Client: The target is a DUF6457 domain-containing protein from Corynebacterium: MNARKDENLASAHTWLTTAATSLDLEPSLVNDLMRDILDLTRDVAHGPSRPAAPVTAFLLGLAVGRETSDAEETVALTKSQVHALQAMLKEMS

The starting nanobody is: QVQLVETGGGLVQAGGSLRLSCAASGSISIAIFLGWFRQAPGKEREFVATILWYPDYTYYADSVKGRFTISRDNGKNMVYLQMHSLKPEDTAIYYCAASSPGSIRNASRVSYWGQGTQVTVSS

This is the structural model for those sequences.
């Protein structure tokens, strides 16, 4: 049970690090934000709609990206936006 | 609705210090960030500093870095601006600002403003 989850997370981490590098983004963003984004997409999928989950993550990335290119600030703003969207989801239930 | 009330303005000599306070009330649990802007006579309102509700992150305009410190007390819904080494150029009306998701440095995207408090720095 735990071995399968650990293997999937390790695979996700490896792919995301490769993707971040390919997109010319700091790979440290993966370590810093993966849990926050997974939690948000799970909440969206269990709330409004499963198809909305990945699109919500994309919209969030677009909004943060237009505000800053600094890695530290990207992490802070993303965590802030995740928190705000999660609060919004709670108010809708 | 979020209500913001600033206090702590006044007259101070150049090189002096002041601490501004902003009391936030209303539906503040959904506000992403709080911050300070200022408006000098004949100028547009300009960004000074911001602090995120979460996580613990602050950002400052270049003109105030090293001299001003923004902080918050989430339990009391207070935001503070500690100003040191004040210059005549810091003379302005200082406005507390709050915003839901969006730009933290753009006055046109601020959702809520306080009424402002005057800071006057004499040479």

Consultant: All structures and binding effects here come from computer modelling rather than measurement.

Client: Numbering each chain sequentially, what do the binder edits p.Tyr54Asn, p.Pro55Glu and p.Tyr57Phe do?

Consultant: They are computed to be strongly unfavorable. These CDR2 residues originally lie along a target helix, Tyr54 against Lys79 and His83, Pro55 against Ala76, Lys79 and Ser80, and Tyr57 against Glu72, Glu73 and Ala76. The variant has no reliable placement, so its contacts cannot be read.

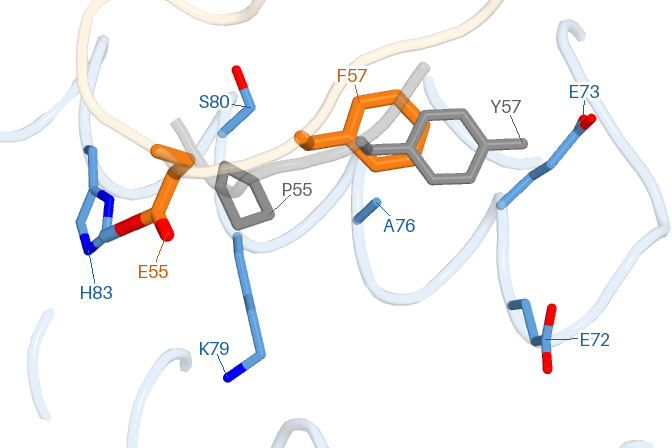
Edits p.Pro55Glu and p.Tyr57Phe near target Glu73, Ala76 and Lys79, with old side chains gray, new ones orange and target residues blue. Each close-up shows one of several predicted models, with close polar atoms joined by dashes; the text goes by what most predictions agree on, which may be fewer bonds.

Client: What about p.Trp53Thr, p.Tyr57Arg and p.Ser108Glu?

Consultant: That design is computed to be unfavorable, and its binding position is uncertain. Beforehand, Trp53 only grazes the target's His83, and Ser108 in CDR3 has no stable contact. Arginine could suit the glutamates beside position 57, while an added glutamate might not.

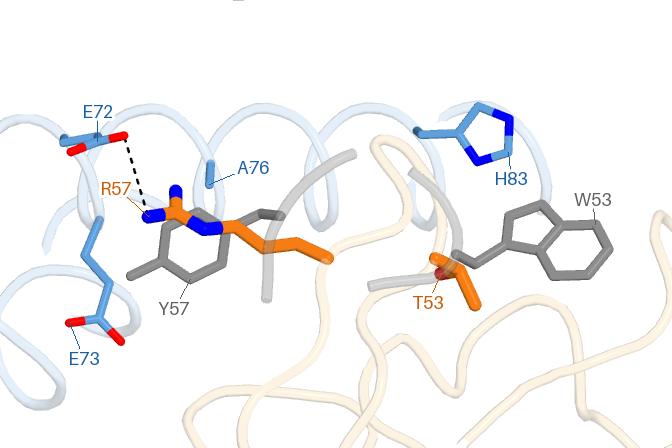
Edits p.Tyr57Arg and p.Trp53Thr with target Glu72, Glu73 and His83.

Client: And p.Tyr54Phe, p.Pro55Tyr and p.Ser103Leu?

Consultant: The effect is computed to be very unfavorable, with no dependable pose. Phenylalanine keeps the ring at 54, but the other edits add bulk, perhaps too much, where Pro55 meets the helix and CDR3's Ser103 brushes the target's Glu67.

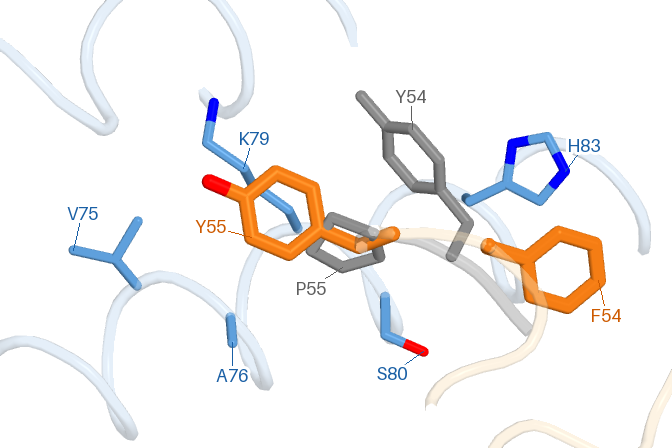
Edits p.Pro55Tyr and p.Tyr54Phe with target Ala76, Lys79 and His83.

Client: How do p.Ile32Val, p.Tyr54Gln and p.Tyr59Lys fare?

Consultant: They too are computed to be strongly unfavorable, and the complex is unresolved. Ile32 in CDR1 and Tyr59 in CDR2 start with only faint contacts, so I suspect the loss of Tyr54's ring against the target's Lys79 and His83.

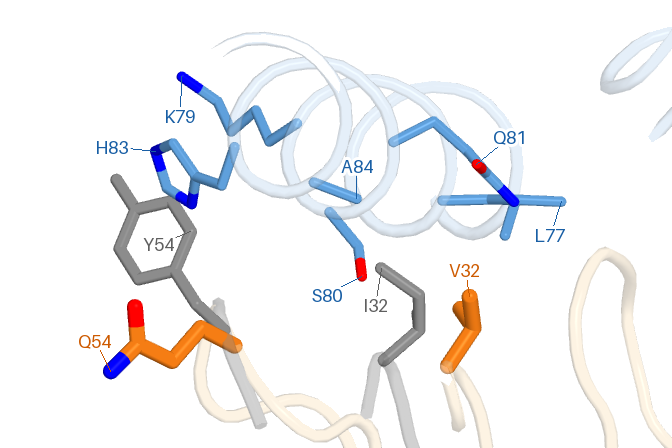
Edits p.Tyr54Gln and p.Ile32Val with target Lys79, Ser80 and His83.

Client: What happens with p.Pro55Phe, p.Tyr57Lys and p.Arg109Pro?

Consultant: The combination is computed to be highly unfavorable and yields no trustworthy placement. It enlarges position 55 again and removes the arginine in CDR3 that forms a salt bridge with the target's Glu67. Proline may also distort that loop.

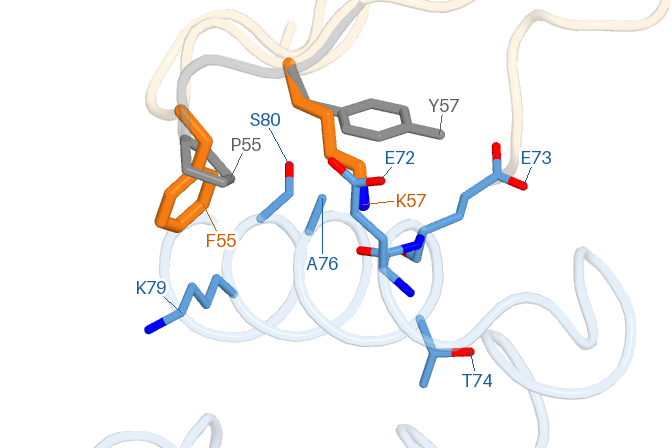
Edits p.Pro55Phe and p.Tyr57Lys, overlaid on the baseline pose, near target Glu72, Ala76 and Lys79.

Client: And p.Tyr57Phe, p.Gly102Arg and p.Ser103Ala?

Consultant: This set is computed to be unfavorable, again without a clear pose. Gly102 lies lightly against the target's Glu67 and Gln81, where a long arginine may not fit. Position 57 also loses a hydroxyl that could suit the nearby glutamates.

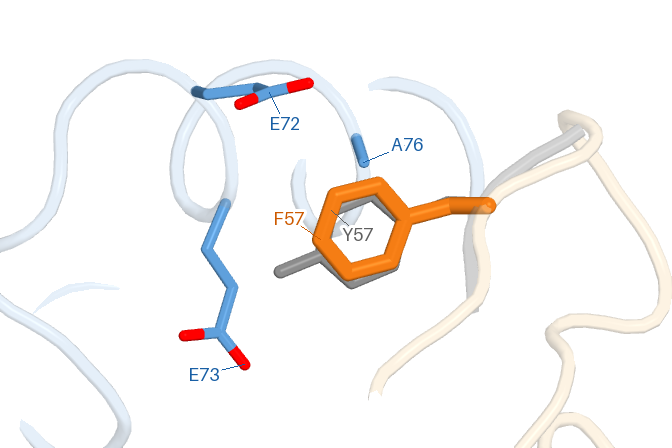
Edit p.Tyr57Phe with target Glu72, Glu73 and Ala76.

Client: What about p.Pro101Gly, p.Gly102Ala and p.Ser103Ala?

Consultant: These are computed to be strongly favorable, and all enter the baseline. Ala102 packs against the target's Val64, Gly101 now brushes Gln81, and position 103 still grazes Glu67. The binder's unedited Ile104 gains contact with Leu77. CDR3 seems to settle onto a hydrophobic patch, though no single edit can take the credit.

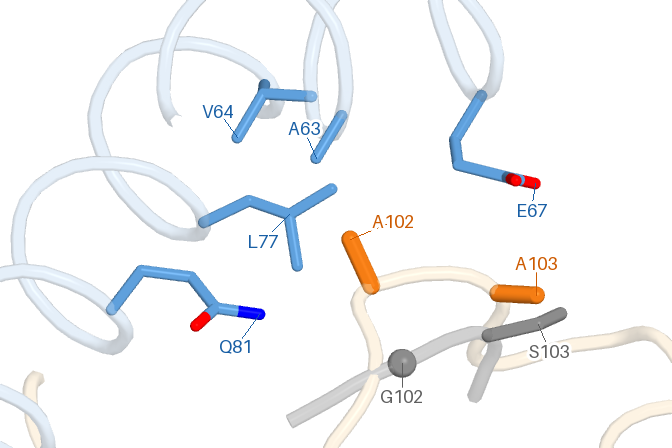
Edits p.Gly102Ala and p.Ser103Ala with target Val64, Glu67 and Gln81.

Client: From there, what do p.Tyr57Trp, p.Arg105Met and p.Arg109Gln do?

Consultant: They are computed to be very unfavorable, leaving the pose uncertain. In the baseline, Tyr57 hydrogen-bonds to the target's Glu73, while Arg105 and Arg109 form salt bridges with Glu73 and Glu67. Removing both positive charges probably weakens the match to this acidic surface.

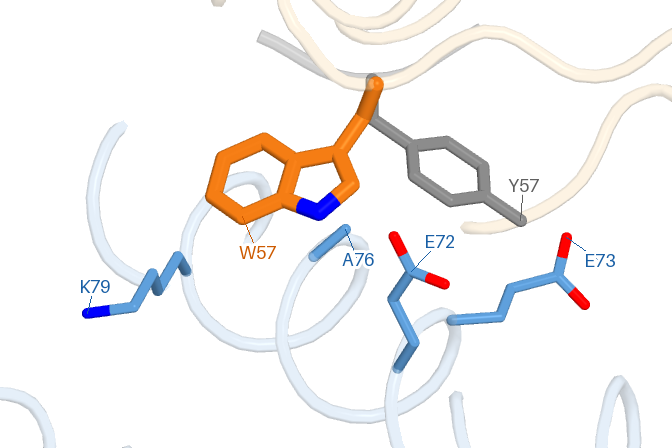
Edit p.Tyr57Trp, overlaid on the baseline pose, near target Glu72, Glu73 and Ala76.

Client: And p.Ser29Asp, p.Leu52Arg and p.Tyr54Met?

Consultant: That design is computed to be strongly unfavorable and cannot be placed reliably. CDR1's Ser29 hydrogen-bonds to the target's Glu91, which could repel aspartate. Arginine at 52 would bring charge where leucine covers the nonpolar Ala76 and Leu77, and position 54 again loses its ring.

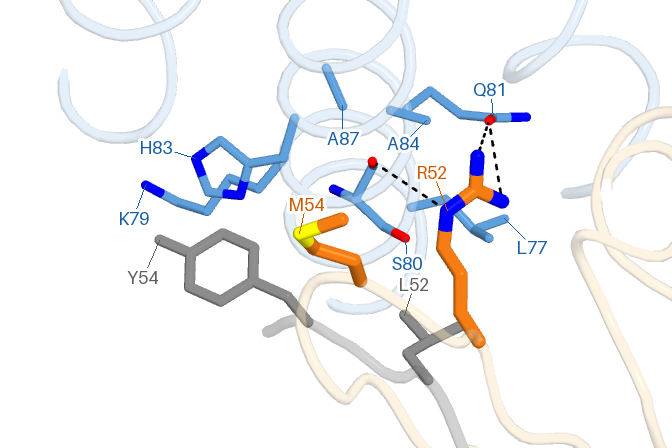
Edits p.Leu52Arg and p.Tyr54Met with target Leu77, Lys79 and His83.

Client: How about p.Leu52Val, p.Ile104Val and p.Arg105Tyr?

Consultant: The result is computed to be highly unfavorable, with no firm binding position. Leu52 and Ile104 both rest on the target's Leu77, which shorter valines may fail to reach. Tyrosine also cannot reproduce Arg105's salt bridge with Glu73.

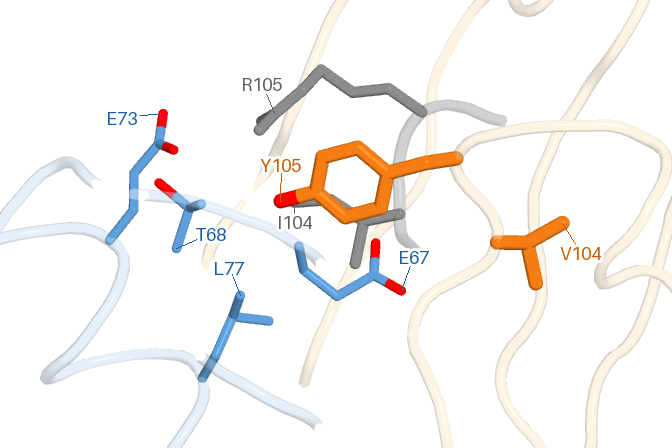
Edits p.Arg105Tyr and p.Ile104Val with target Glu73 and Leu77.

Client: What comes of p.Trp53Thr, p.Pro55Gly and p.Tyr57Arg?

Consultant: They are computed to be favorable and join the baseline. The edited sites hardly explain it: Thr53 grazes the target's Ser80, Gly55 gives up proline's packing, and Arg57 only brushes Glu72, Glu73 and Ala76. Tyr54 also loses a backbone hydrogen bond to Ser80.

The gains appear in CDR1, where Ser27 hydrogen-bonds to the target's Glu91, Ile30 packs against Ala87, and Ile32 makes a backbone hydrogen bond to Ser80. A looser CDR2 may let the binder reseat. The same edits at 53 and 57 appeared in an unfavorable design earlier, so context matters.

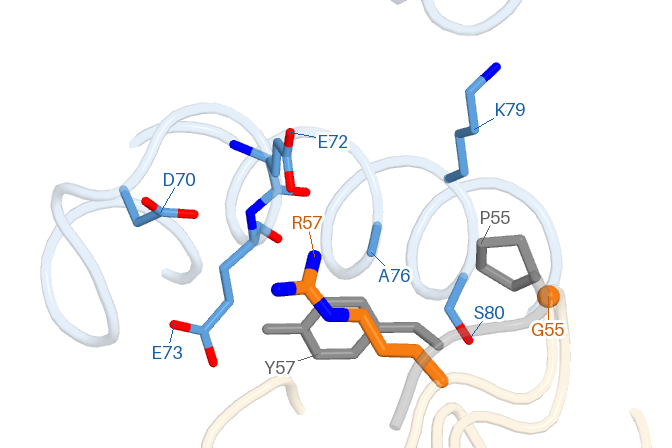
Edits p.Tyr57Arg and p.Pro55Gly with target Glu72, Glu73 and Ala76.

Client: And p.Ser29Leu, p.Tyr54Arg and p.Ala102Thr?

Consultant: Together they are computed to be strongly unfavorable. Position 29 stays peripheral. Thr102 trades the target's Val64 for Gln81 and a hydrogen bond to Ala63's backbone. Arg54 keeps His83 but loses Lys79 and Ser80, and the binder's Leu52 loses Ser80 too. New polar contacts from Tyr59 to Glu73 and Arg105 to Glu67 apparently cannot offset the lost packing.

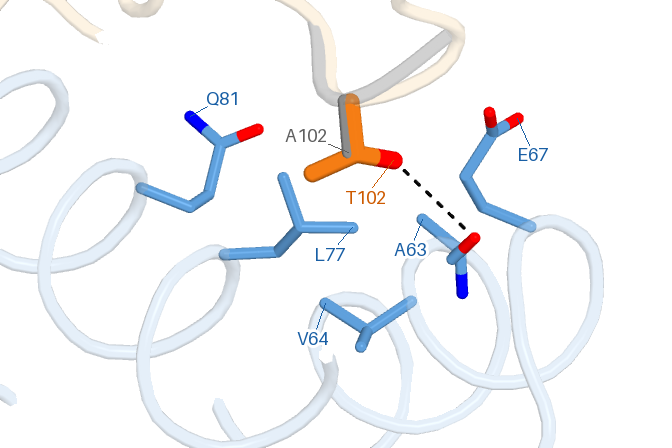
Edit p.Ala102Thr with target Ala63, Val64 and Gln81.

Client: What do p.Ile30Leu, p.Tyr59Glu and p.Ser100Arg give?

Consultant: A design computed to be very unfavorable, without a credible pose. Leucine is a mild change against the target's Ala87 and Met88. Likelier problems are a negative charge where Tyr59 meets Glu73, or a long cation where CDR3's Ser100 makes a backbone hydrogen bond to Gln81.

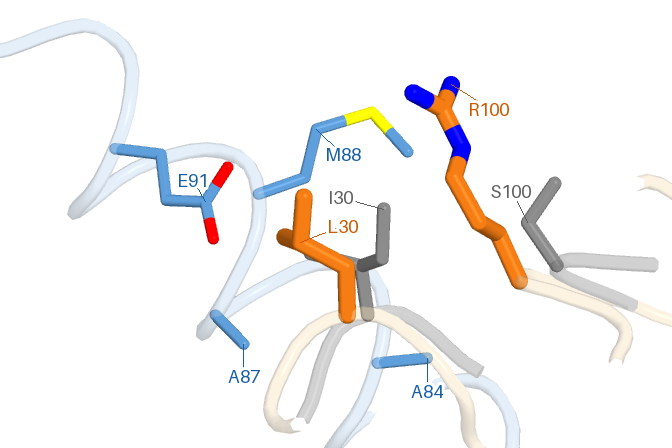
Edits p.Ile30Leu and p.Ser100Arg, overlaid on the baseline pose, with target Ala87 and Met88.

Client: And p.Ile32Leu, p.Arg57Leu and p.Tyr59Pro?

Consultant: These are computed to be unfavorable. Leu32 preserves the contacts with the target's Ser80 and Gln81, and Leu57 packs more closely than arginine, against Glu73, Ala76 and Leu77. However, Pro59 loses Glu73. That loss, backbone strain or the missing charge at 57 may outweigh the added packing.

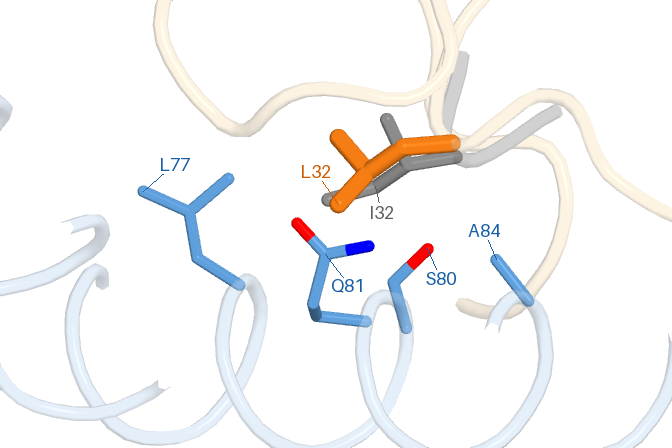
Edit p.Ile32Leu with target Ser80 and Gln81.

Client: How do p.Ala31Val, p.Ile32Val and p.Ser100Ile fare?

Consultant: The trio is computed to be favorable and is carried into the baseline. Val31 still grazes the target's Ala84, Val32 keeps Ser80 and Gln81, and Ile100 keeps the backbone hydrogen bond to Gln81. Unchanged contacts leave the gain unexplained, though beta-branched side chains might steady the loops.

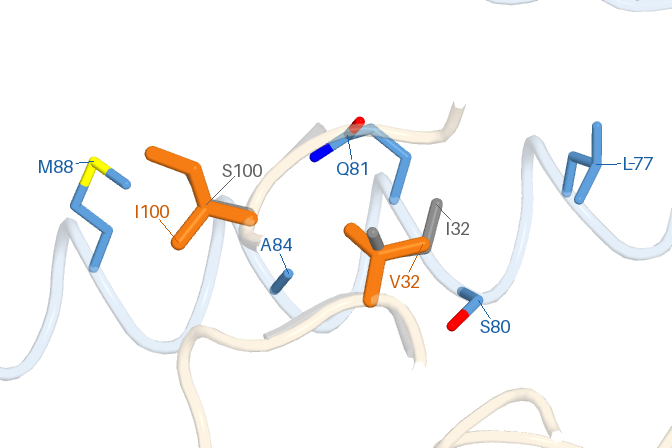
Edits p.Ile32Val and p.Ser100Ile with target Ser80, Gln81 and Ala84.

Client: What about p.Ile30Leu, p.Thr53Leu and p.Ile100Leu?

Consultant: Their effect is computed to be roughly neutral, so the baseline stands. Leu30 adds the target's Glu91 to its packing against Ala87 and Met88, Leu53 still brushes Ser80, and Leu100 retains the bond to Gln81. Leucine seems tolerated at these sites.

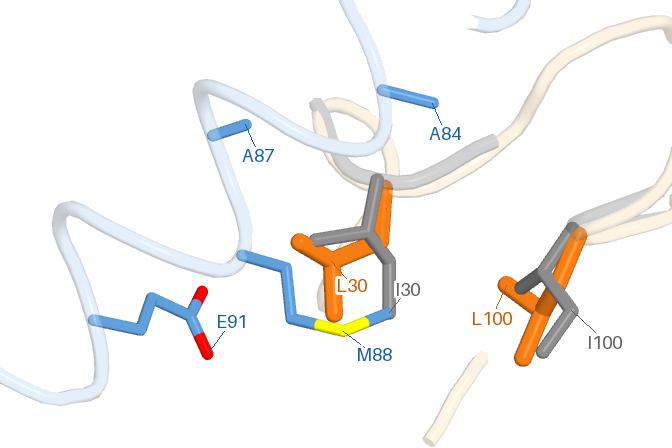
Edits p.Ile30Leu and p.Ile100Leu with target Ala87, Met88 and Glu91.

Client: Which design is best overall?

Consultant: It is this one: QVQLVETGGGLVQAGGSLRLSCAASGSISIVVFLGWFRQAPGKEREFVATILTYGDRTYYADSVKGRFTISRDNGKNMVYLQMHSLKPEDTAIYYCAASIGAAIRNASRVSYWGQGTQVTVSS

It carries p.Ala31Val, p.Ile32Val, p.Trp53Thr, p.Pro55Gly, p.Tyr57Arg, p.Ser100Ile, p.Pro101Gly, p.Gly102Ala and p.Ser103Ala. It is computed to be far more favorable than the start, with a confidently modelled interface.

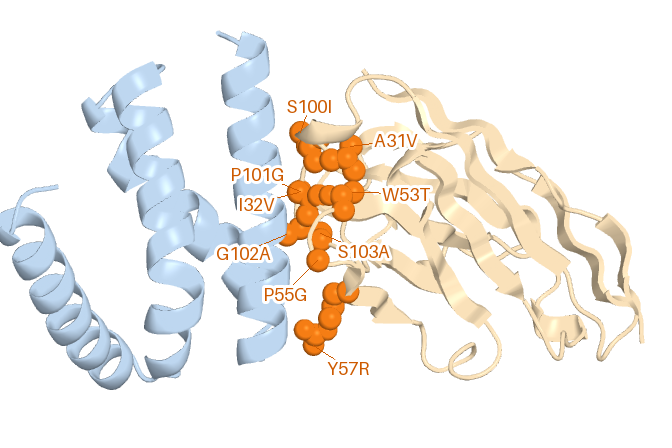
The final complex, with the target pale blue, the binder pale orange and side chains that differ from the start as orange spheres.

Client: So what does this target want from a binder?

Consultant: The predictions favor nonpolar coverage of its helical face: the binder's Leu52 and Ile104 on Leu77, Ile30 or a leucine on Ala87 and Met88, and Tyr54 across Lys79, Ser80 and His83. Binder positions 32, 100 and 102 make backbone hydrogen bonds with Ser80 or Gln81, with aliphatic side chains favored at 32 and 100, and small residues at 55 and 101 through 103.

At the target's acidic end, they favor the binder's Arg57 pairing with Glu72, and Arg105 and Tyr59 meeting Glu73. Arg109 is less certain, since it ends up near the target's like-charged Arg66.

They disfavor replacing Tyr54, shortening the residues on Leu77, adding bulk at 55 or 102, and placing acids near the target's glutamates. Every edit comes in a group, so these preferences remain inferences.